The target is elongation factor Ts from Eubacteriales.

Target sequence: MLATHMGGKIGVLVDVETDVVNDAVKEMAKNVAMQIAALKPQYTSDSEVSAEYIEYEKEILMAQIQNDPKESQKPAKVIEGMITGRIKKELKEICLLDQTYVKAEDGKQSVAKYVERVAKENGAKITVKGFVRYETGDGIEKKEENFAEEVAKQMEN

Starting minibinder: QSLKHPPYFILLDKKGEAILPILRVTQEQFKEFKSLAESGDEEKLERLIEELEEESEREEKEKKKSQ

In silico complex, binder last:
């Protein structure tokens, strides 16, 4: 029981610029952090994504299309549109503000729209400036090591 | 008046459930956490998380005193 509750943690810090601080904005920050923990975005917005990354991803997608006998036979302009569309979909998955908000009632509302709604409902100007996500990937192993070290320290006293 | 940049710290378990109440941190703590995450200094990150856990527990005790 204790080992599973103490193993593996996800720390999320969210930098929220806001002119209103109340319980609604705090709840919004919590919901955004839970989104980050669950979906592991790499960026806050798509403006942070490098051109080199996008070109690399286009090369991968082109290779995938060329290896699919049905898709590789399509006209070049159609393939170009497919790659553009798949890149746009990928950016929506890795950029927090463009992700579909997991608690969206319509299953479509983006995180950006959720934040905008909270801002309007509370008379606030809210910007998610950035975030940091850290998962203790070796939490179980580190906890076991820490336990042994803790016992050793107490035995020295 | 306004806390224009109230960075929030949320600690979650692997299932995505909050372990501790949301904590406001300083911009300095946010920047330190970000720098450590980018450099991959896991030992210092773990220590900072422990400090934030302790701060959250202190705030909970203070809230109970004011109730």
């Amino acid at each position: 029981m204790l080992a599973t509750h103490m193993g593996g943690k996800i720390g999320v810090l969210v930098d929220v610029e806001t002119d209103v601080v109340n319980d609604a904005v705090k709840e919004m920050a919590k919901n955004v952090a839970m989104q980050i923990a669950a979906l592991k975005p790499q960026y806050t917005s798509d403006s942070e994504v490098s051109a080199e990354y996008i070109e690399y991803e286009k090369e991968i997608l082109m290779a995938q299309i060329q290896n699919d006998p049905k898709e590789s036979q399509k006209p070049a302009k159609v393939i170009e549109g497919m790659i553009t569309g798949r890149i746009k979909k990928e950016l929506k998955e890795i950029c927090l503000l463009d992700q579909t908000y997991v608690k969206a009632e319509d299953g479509k509302q983006s995180v950006a729209k959720y934040v905008e709604r909270v801002a309007k409902e509370n008379g606030a100007k809210i910007t998610v400036k950035g975030f940091v996500r850290y998962e203790t990937g070796d939490g179980i192993e580190k906890k076991e090591e820490n336990f042994a070290e803790e016992v050793a320290k107490q035995m020295e006293n | 008046q306004s806390l224009k940049h109230p960075p929030y710290f949320i600690l979650l378990d692997k299932k995505g459930e909050a372990i501790l109440p949301i904590l406001r941190v300083t911009q300095e703590q946010f920047k330190e956490f970000k720098s450590l995450a980018e450099s991959g200094d896991e030992e210092k990150l773990e220590r900072l998380i422990e400090e934030l856990e302790e701060e959250s527990e202190r705030e909970e005790k203070e809230k109970k005193k004011s109730q």

Nothing here was measured: every structure and every effect on binding is a computed prediction.

The starting design is our first template, the design against which a variant is judged. Bearing the swaps lysine 14 to isoleucine and glutamate 53 to glutamine, the binder is predicted to engage the target less tightly than the template does. In the template, loop residue Lys14 rests against target Gly8, and Glu53, in the binder's second helix, forms a salt bridge with target Lys9. The variant has no reliable pose. Neutral glutamine cannot keep that charge pairing, which may matter, but the two swaps cannot be separated.

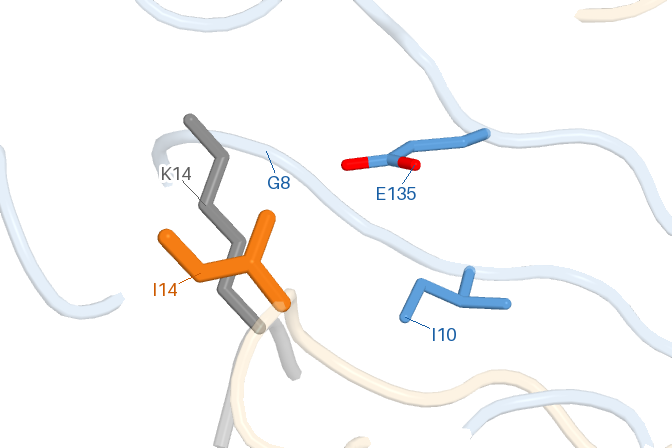
Lysine 14 to isoleucine, overlaid on the template's pose near target Gly8, Ile10 and Glu135, with the old side chain gray, the new one orange and target residues blue. Here and below, any dashes link polar atoms that lie close in one sampled model; the text counts only contacts that most of the models share.

After swapping tyrosine 8 to lysine, predicted binding is far worse than the template's. Tyr8 lies in the binder's strand, hydrogen bonding backbone to backbone with target Val14 while its ring packs against target Val16, Lys26 and Ala29. With lysine, no dependable complex emerges. This lone swap suggests that the site needs the broad ring, which a flexible, charged chain beside target Lys26 replaces poorly.

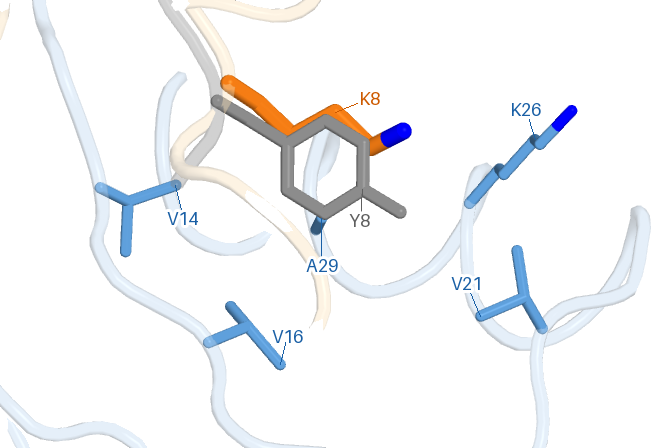
Tyrosine 8 to lysine, with target Val14, Val16, Lys26 and Ala29.

The variant with leucine 11 to phenylalanine and phenylalanine 33 to leucine is classed as strongly affinity-reducing in the prediction. Leu11, on the binder's strand, touches target Lys9, while Phe33, in its first helix, covers target Leu13, Val132 and Tyr134. The variant's placement is uncertain. Both positions stay hydrophobic, so shape probably matters at one or both.

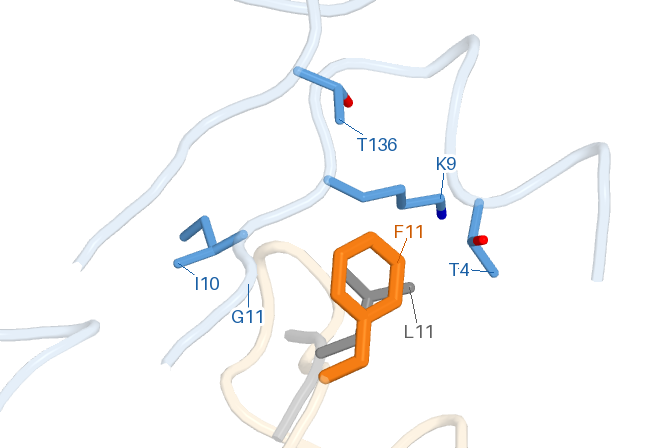
Leucine 11 to phenylalanine, with target Lys9, Ile10, Gly11 and Thr136.

As a result of leucine 11 to glycine and leucine 12 to phenylalanine, much predicted affinity is lost. The template's Leu12 pairs its backbone with target Ile10 and leans on Met34 in the target's helix. Again no pose can be trusted. Glycine removes the side chain that meets target Lys9 and may loosen the strand, while a rigid ring at 12 may fit badly.

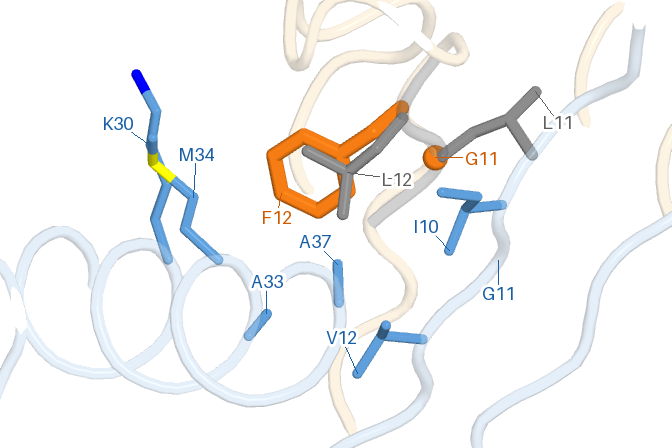
Leucine 12 to phenylalanine and leucine 11 to glycine, with target Ile10, Gly11, Ala33 and Met34.

Carrying leucine 3 to proline, tyrosine 8 to methionine and isoleucine 10 to leucine, the binder is expected to hold the target less tightly than the template does. Near the binder's N-terminus, Leu3 grazes target Thr18, whereas Pro3 rests on target Asp19. In the strand, Leu10 keeps the backbone bond to target Val12 and the packing on Ala33, and adds target Lys30. Met8 also keeps its backbone bond, but packs only on target Ala29, giving up Val16 and Lys26. Binder Glu46 leaves target Thr136 too. The missing ring is a plausible cause, as with lysine at 8.

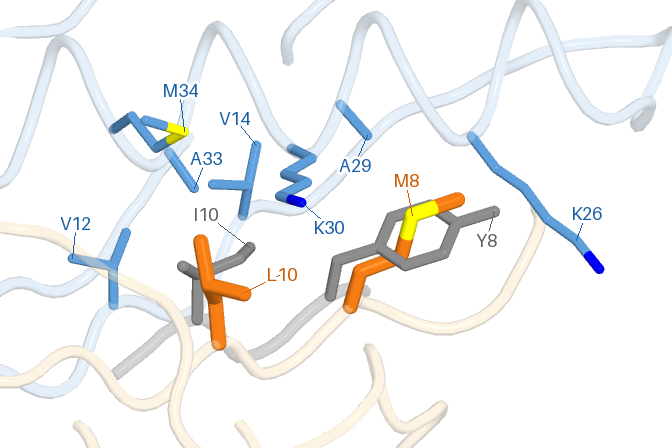
Tyrosine 8 to methionine and isoleucine 10 to leucine, with target Val12, Val14, Lys26, Ala29, Lys30 and Ala33.

With tyrosine 8 to glutamine, phenylalanine 33 to lysine and glutamate 46 to aspartate, modelled binding falls far below the template's. Glu46, in the binder's second helix, hydrogen bonds to target Tyr134 and touches Thr136. The variant finds no convincing position. Replacing two packed aromatic rings with polar chains is the likeliest explanation, and the effect of Asp46 cannot be read here.

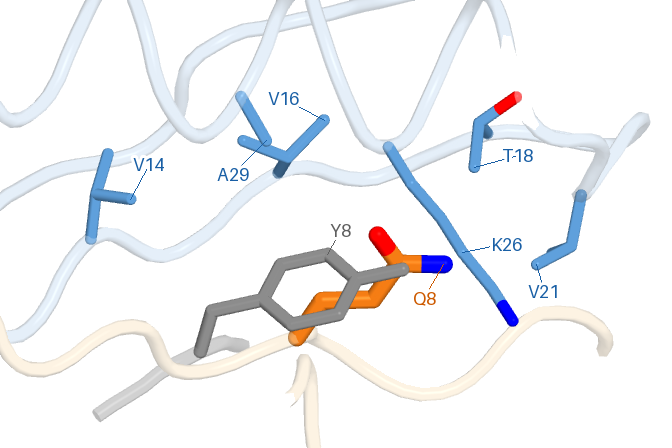
Tyrosine 8 to glutamine, with target Val14, Val16, Lys26 and Ala29.

Swapping isoleucine 10 to phenylalanine and alanine 18 to arginine is predicted to reduce affinity. The binder's Ile10 sits against Ala33 of the target's helix, and loop residue Ala18 just brushes target Lys30. The resulting pose is unreliable. A ring may crowd the helix, or arginine may be repelled by that lysine.

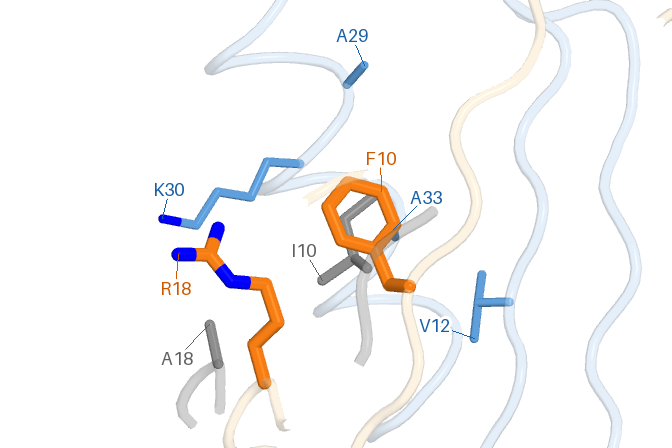
Isoleucine 10 to phenylalanine and alanine 18 to arginine, with target Val12, Ala29, Lys30 and Ala33.

Through leucine 12 to methionine, phenylalanine 30 to tyrosine and glutamate 46 to aspartate, a great deal of predicted affinity is gained. Met12 retains the backbone pairing and the contact with target Met34, and reaches on to target Ala37. In the binder's first helix, Tyr30 packs as phenylalanine did on target Leu13, Asp15, Phe131 and Val132, and adds a hydrogen bond to the Phe131 backbone. The shorter Asp46 still bonds to target Tyr134 but lets go of Thr136, and binder Ile22 now meets target Lys26. Extending contacts while keeping most existing ones plausibly explains the gain, though no swap earns the credit alone. All three enter the new template.

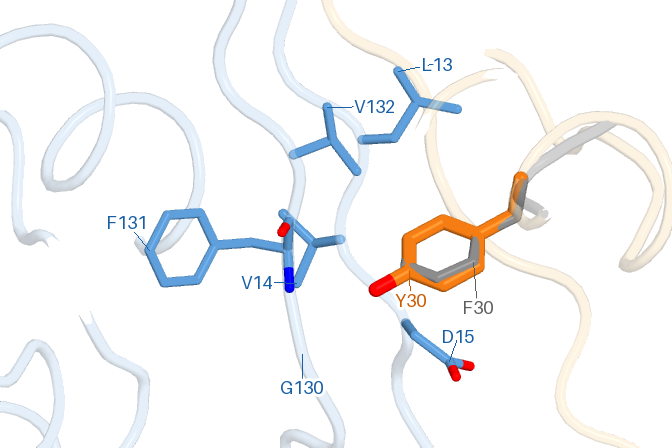
Phenylalanine 30 to tyrosine, with target Leu13, Asp15, Phe131 and Val132.

The binder bearing isoleucine 10 to glutamate and leucine 45 to histidine is predicted to engage far less tightly than this template. Ile10 faces target Ala33, and Leu45, in the second helix, packs on target Tyr134. No credible pose remains. Both swaps put polar groups on nonpolar contacts, and burying a carboxylate at 10 would probably be especially costly.

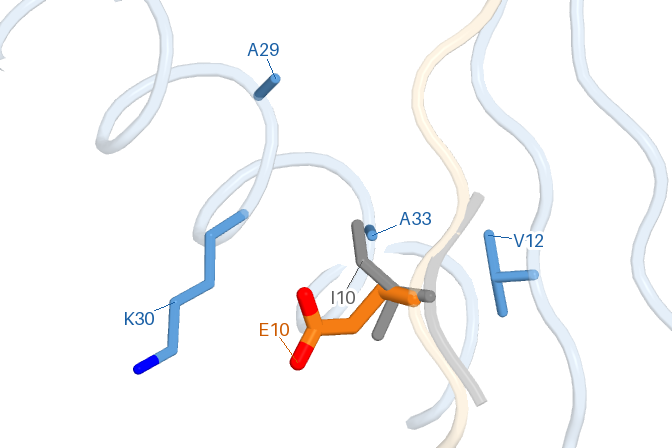
Isoleucine 10 to glutamate, with target Val12, Ala29, Lys30 and Ala33.

After phenylalanine 33 to histidine, leucine 45 to phenylalanine and isoleucine 49 to tryptophan, computed binding is much worse than the template's. His33 still touches target Leu13, and Phe45 adds target Val132 to Tyr134. In the second helix, Ile49 lies on target Tyr134 and Thr136, whereas Trp49 leaves Thr136 and spreads across target Gly11, Val12 and Leu13. Binder Met12 and Lys14 gain contacts as well, so the contacts do not explain the loss. The larger rings may strain the binder's own helix packing.

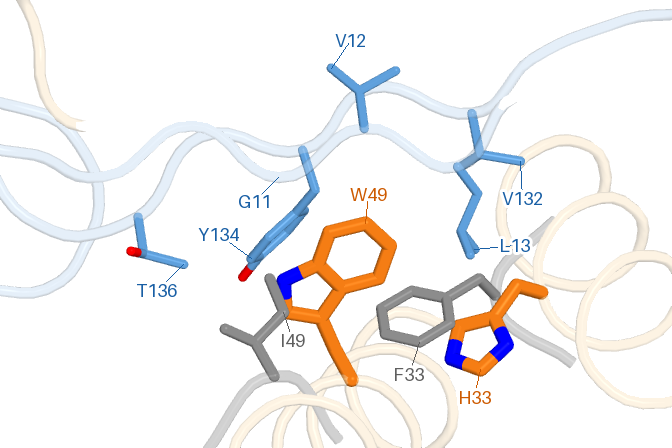
Isoleucine 49 to tryptophan and phenylalanine 33 to histidine, with target Gly11, Val12, Leu13 and Tyr134.

The single swap histidine 5 to arginine is classed as affinity-enhancing in the prediction. His5, early in the binder's strand, packs on target Glu17. Arg5 instead lies against target Asp15 and Lys129 and forms a salt bridge with Asp15, while binder Met12 picks up target Val12 and Ala33. A long, positive side chain appears to suit this acidic stretch of the target's strand. Arg5 joins the template.

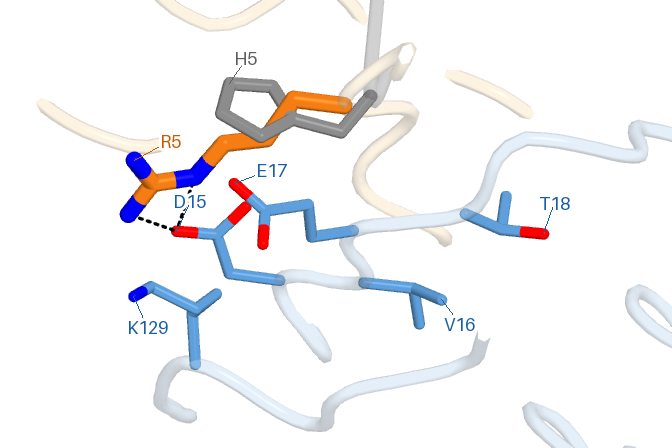
Histidine 5 to arginine, with target Asp15, Glu17 and Lys129.

With arginine 5 back to histidine and glutamate 42 to arginine, predicted affinity is neither appreciably gained nor lost. His5 gives up the salt bridge but hydrogen bonds to target Glu17. In the second helix, Glu42 packs on target Tyr134 close to the like-charged target Glu141. Arg42 keeps the packing, removes that repulsion and hydrogen bonds with target Tyr134 and the Glu135 backbone, while binder Asp46 gains a bond to the backbone of target Gly137. Since arginine outperforms histidine at 5 when tested alone, a gain at 42 may be offsetting a loss there. The template keeps Arg5 and Glu42.

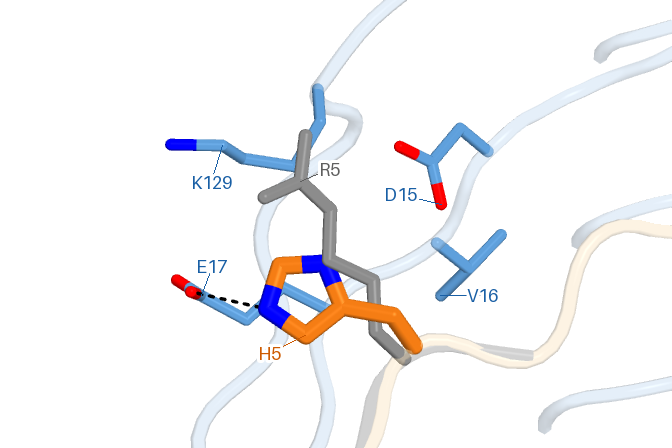
Arginine 5 to histidine, with target Asp15, Glu17 and Lys129.

Given isoleucine 22 to leucine and glutamine 27 to arginine, the binder is expected to engage far less tightly than the template does. Loop residue Ile22 lies along target Lys26, Ala29 and Lys30, and leucine drops Ala29. In the first helix, Arg27 turns a hydrogen bond with target Asp15 into a salt bridge. Binder Phe9 gains target Gly11, but Tyr8 loses target Val16 and Met12 loses target Ala33. Looser packing may outweigh the new charge pair, particularly as Arg5 already pairs with Asp15 in the template.

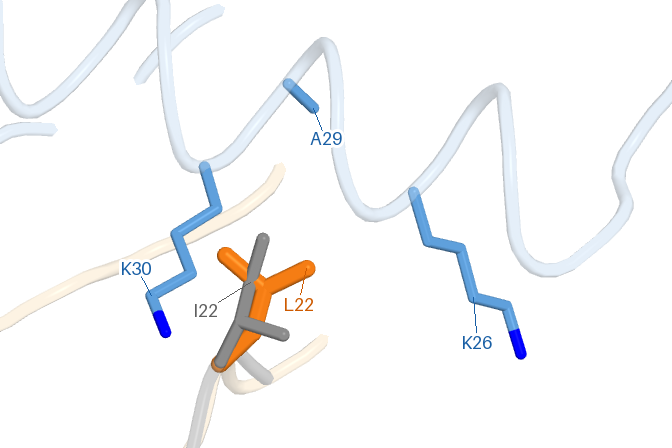
Isoleucine 22 to leucine, with target Lys26, Ala29 and Lys30.

Following lysine 4 to valine, lysine 14 to glutamate and lysine 34 to proline, predicted binding is far poorer than the template's. In this template, strand residue Lys4 pairs with the backbone of target Thr18 and touches target Val21. Lys14 packs on target Gly7 and Gly8 and forms a salt bridge with Glu135, and Lys34 rests on target Val132. The variant cannot be placed reliably. Proline is a natural suspect, because it lacks the amide hydrogen needed within the binder's first helix.

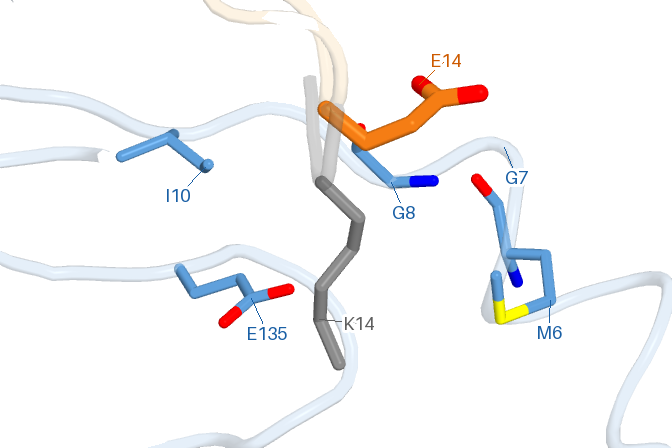
Lysine 14 to glutamate, with target Gly7, Gly8 and Glu135.

The pairing of proline 6 to valine with lysine 14 to glutamate is predicted to enhance affinity. Val6 keeps the backbone bond to target Val16 but no longer packs on Thr18. Glu14 loses the salt bridge and only skims target Gly8 and Ile10. Binder Lys4 leaves target Val21, while Gln1 gains a backbone bond to target Asp19. Valine favors strands and, unlike proline, has an amide hydrogen, so more regular strand pairing may be responsible. Both swaps pass into the template. The salt bridge at 14 is evidently dispensable, which points to Val4 or Pro34 in the previous variant's loss.

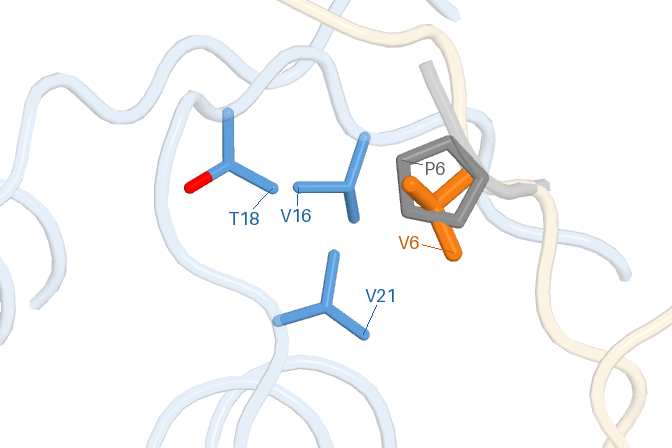
Proline 6 to valine, with target Val16, Thr18 and Val21.

As a result of leucine 3 to glutamate, arginine 5 to tryptophan and leucine 11 to isoleucine, predicted affinity drops sharply. The template's Leu3 now lies on target Glu17, Thr18 and Asp19, Arg5 pairs with target Asp15, and Leu11 touches target Lys9. No trustworthy complex is obtained. Adding a negative charge and removing a positive one beside this acidic stretch probably hurts, although Ile11 may contribute.

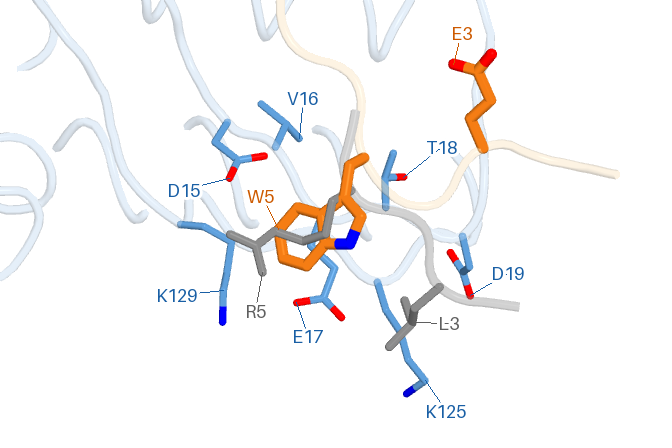
Arginine 5 to tryptophan and leucine 3 to glutamate, with target Asp15, Glu17, Thr18 and Asp19.

The best design is therefore the template carrying Arg5, Val6, Met12, Glu14, Tyr30 and Asp46. Its interface is modelled with confidence, and it is predicted to bind far better than the start.

Final sequence: QSLKRVPYFILMDEKGEAILPILRVTQEQYKEFKSLAESGDEEKLDRLIEELEEESEREEKEKKKSQ

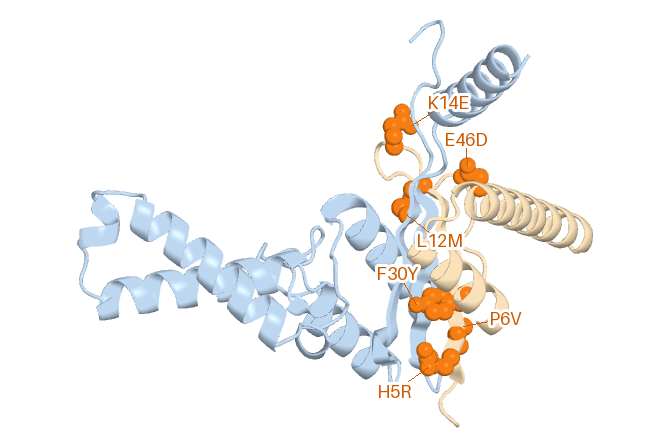
The final complex, with the target pale blue, the binder pale orange and the side chains that differ from the start as orange spheres.

The predictions favor a binder strand that pairs with the target's strand from Ile10 to Thr18, through the backbones of binder positions 4, 6, 8, 10 and 12. Facing the target's helix, they favor tyrosine at 8, isoleucine at 10 and 22, and flexible methionine at 12. Beside target Asp15 and Glu17, they prefer arginine at binder position 5, and the best design keeps Leu11 and Glu53 against target Lys9.

Over target Leu13, Val132 and Tyr134, the favored binder helices present Tyr30, Phe33 and the medium-sized aliphatic Leu45 and Ile49, with hydrogen bonds from Tyr30 and Asp46. Of all these preferences, only those at 5 and 8 rest on single swaps.

The predictions argue against losing the ring at binder position 8, replacing Leu11 or Phe33, putting charge or bulk at 10, enlarging 45 and 49 together, placing an acid at 3, or putting proline in the first helix. They also give no reason to prize an extra contact or salt bridge that comes at the expense of existing packing.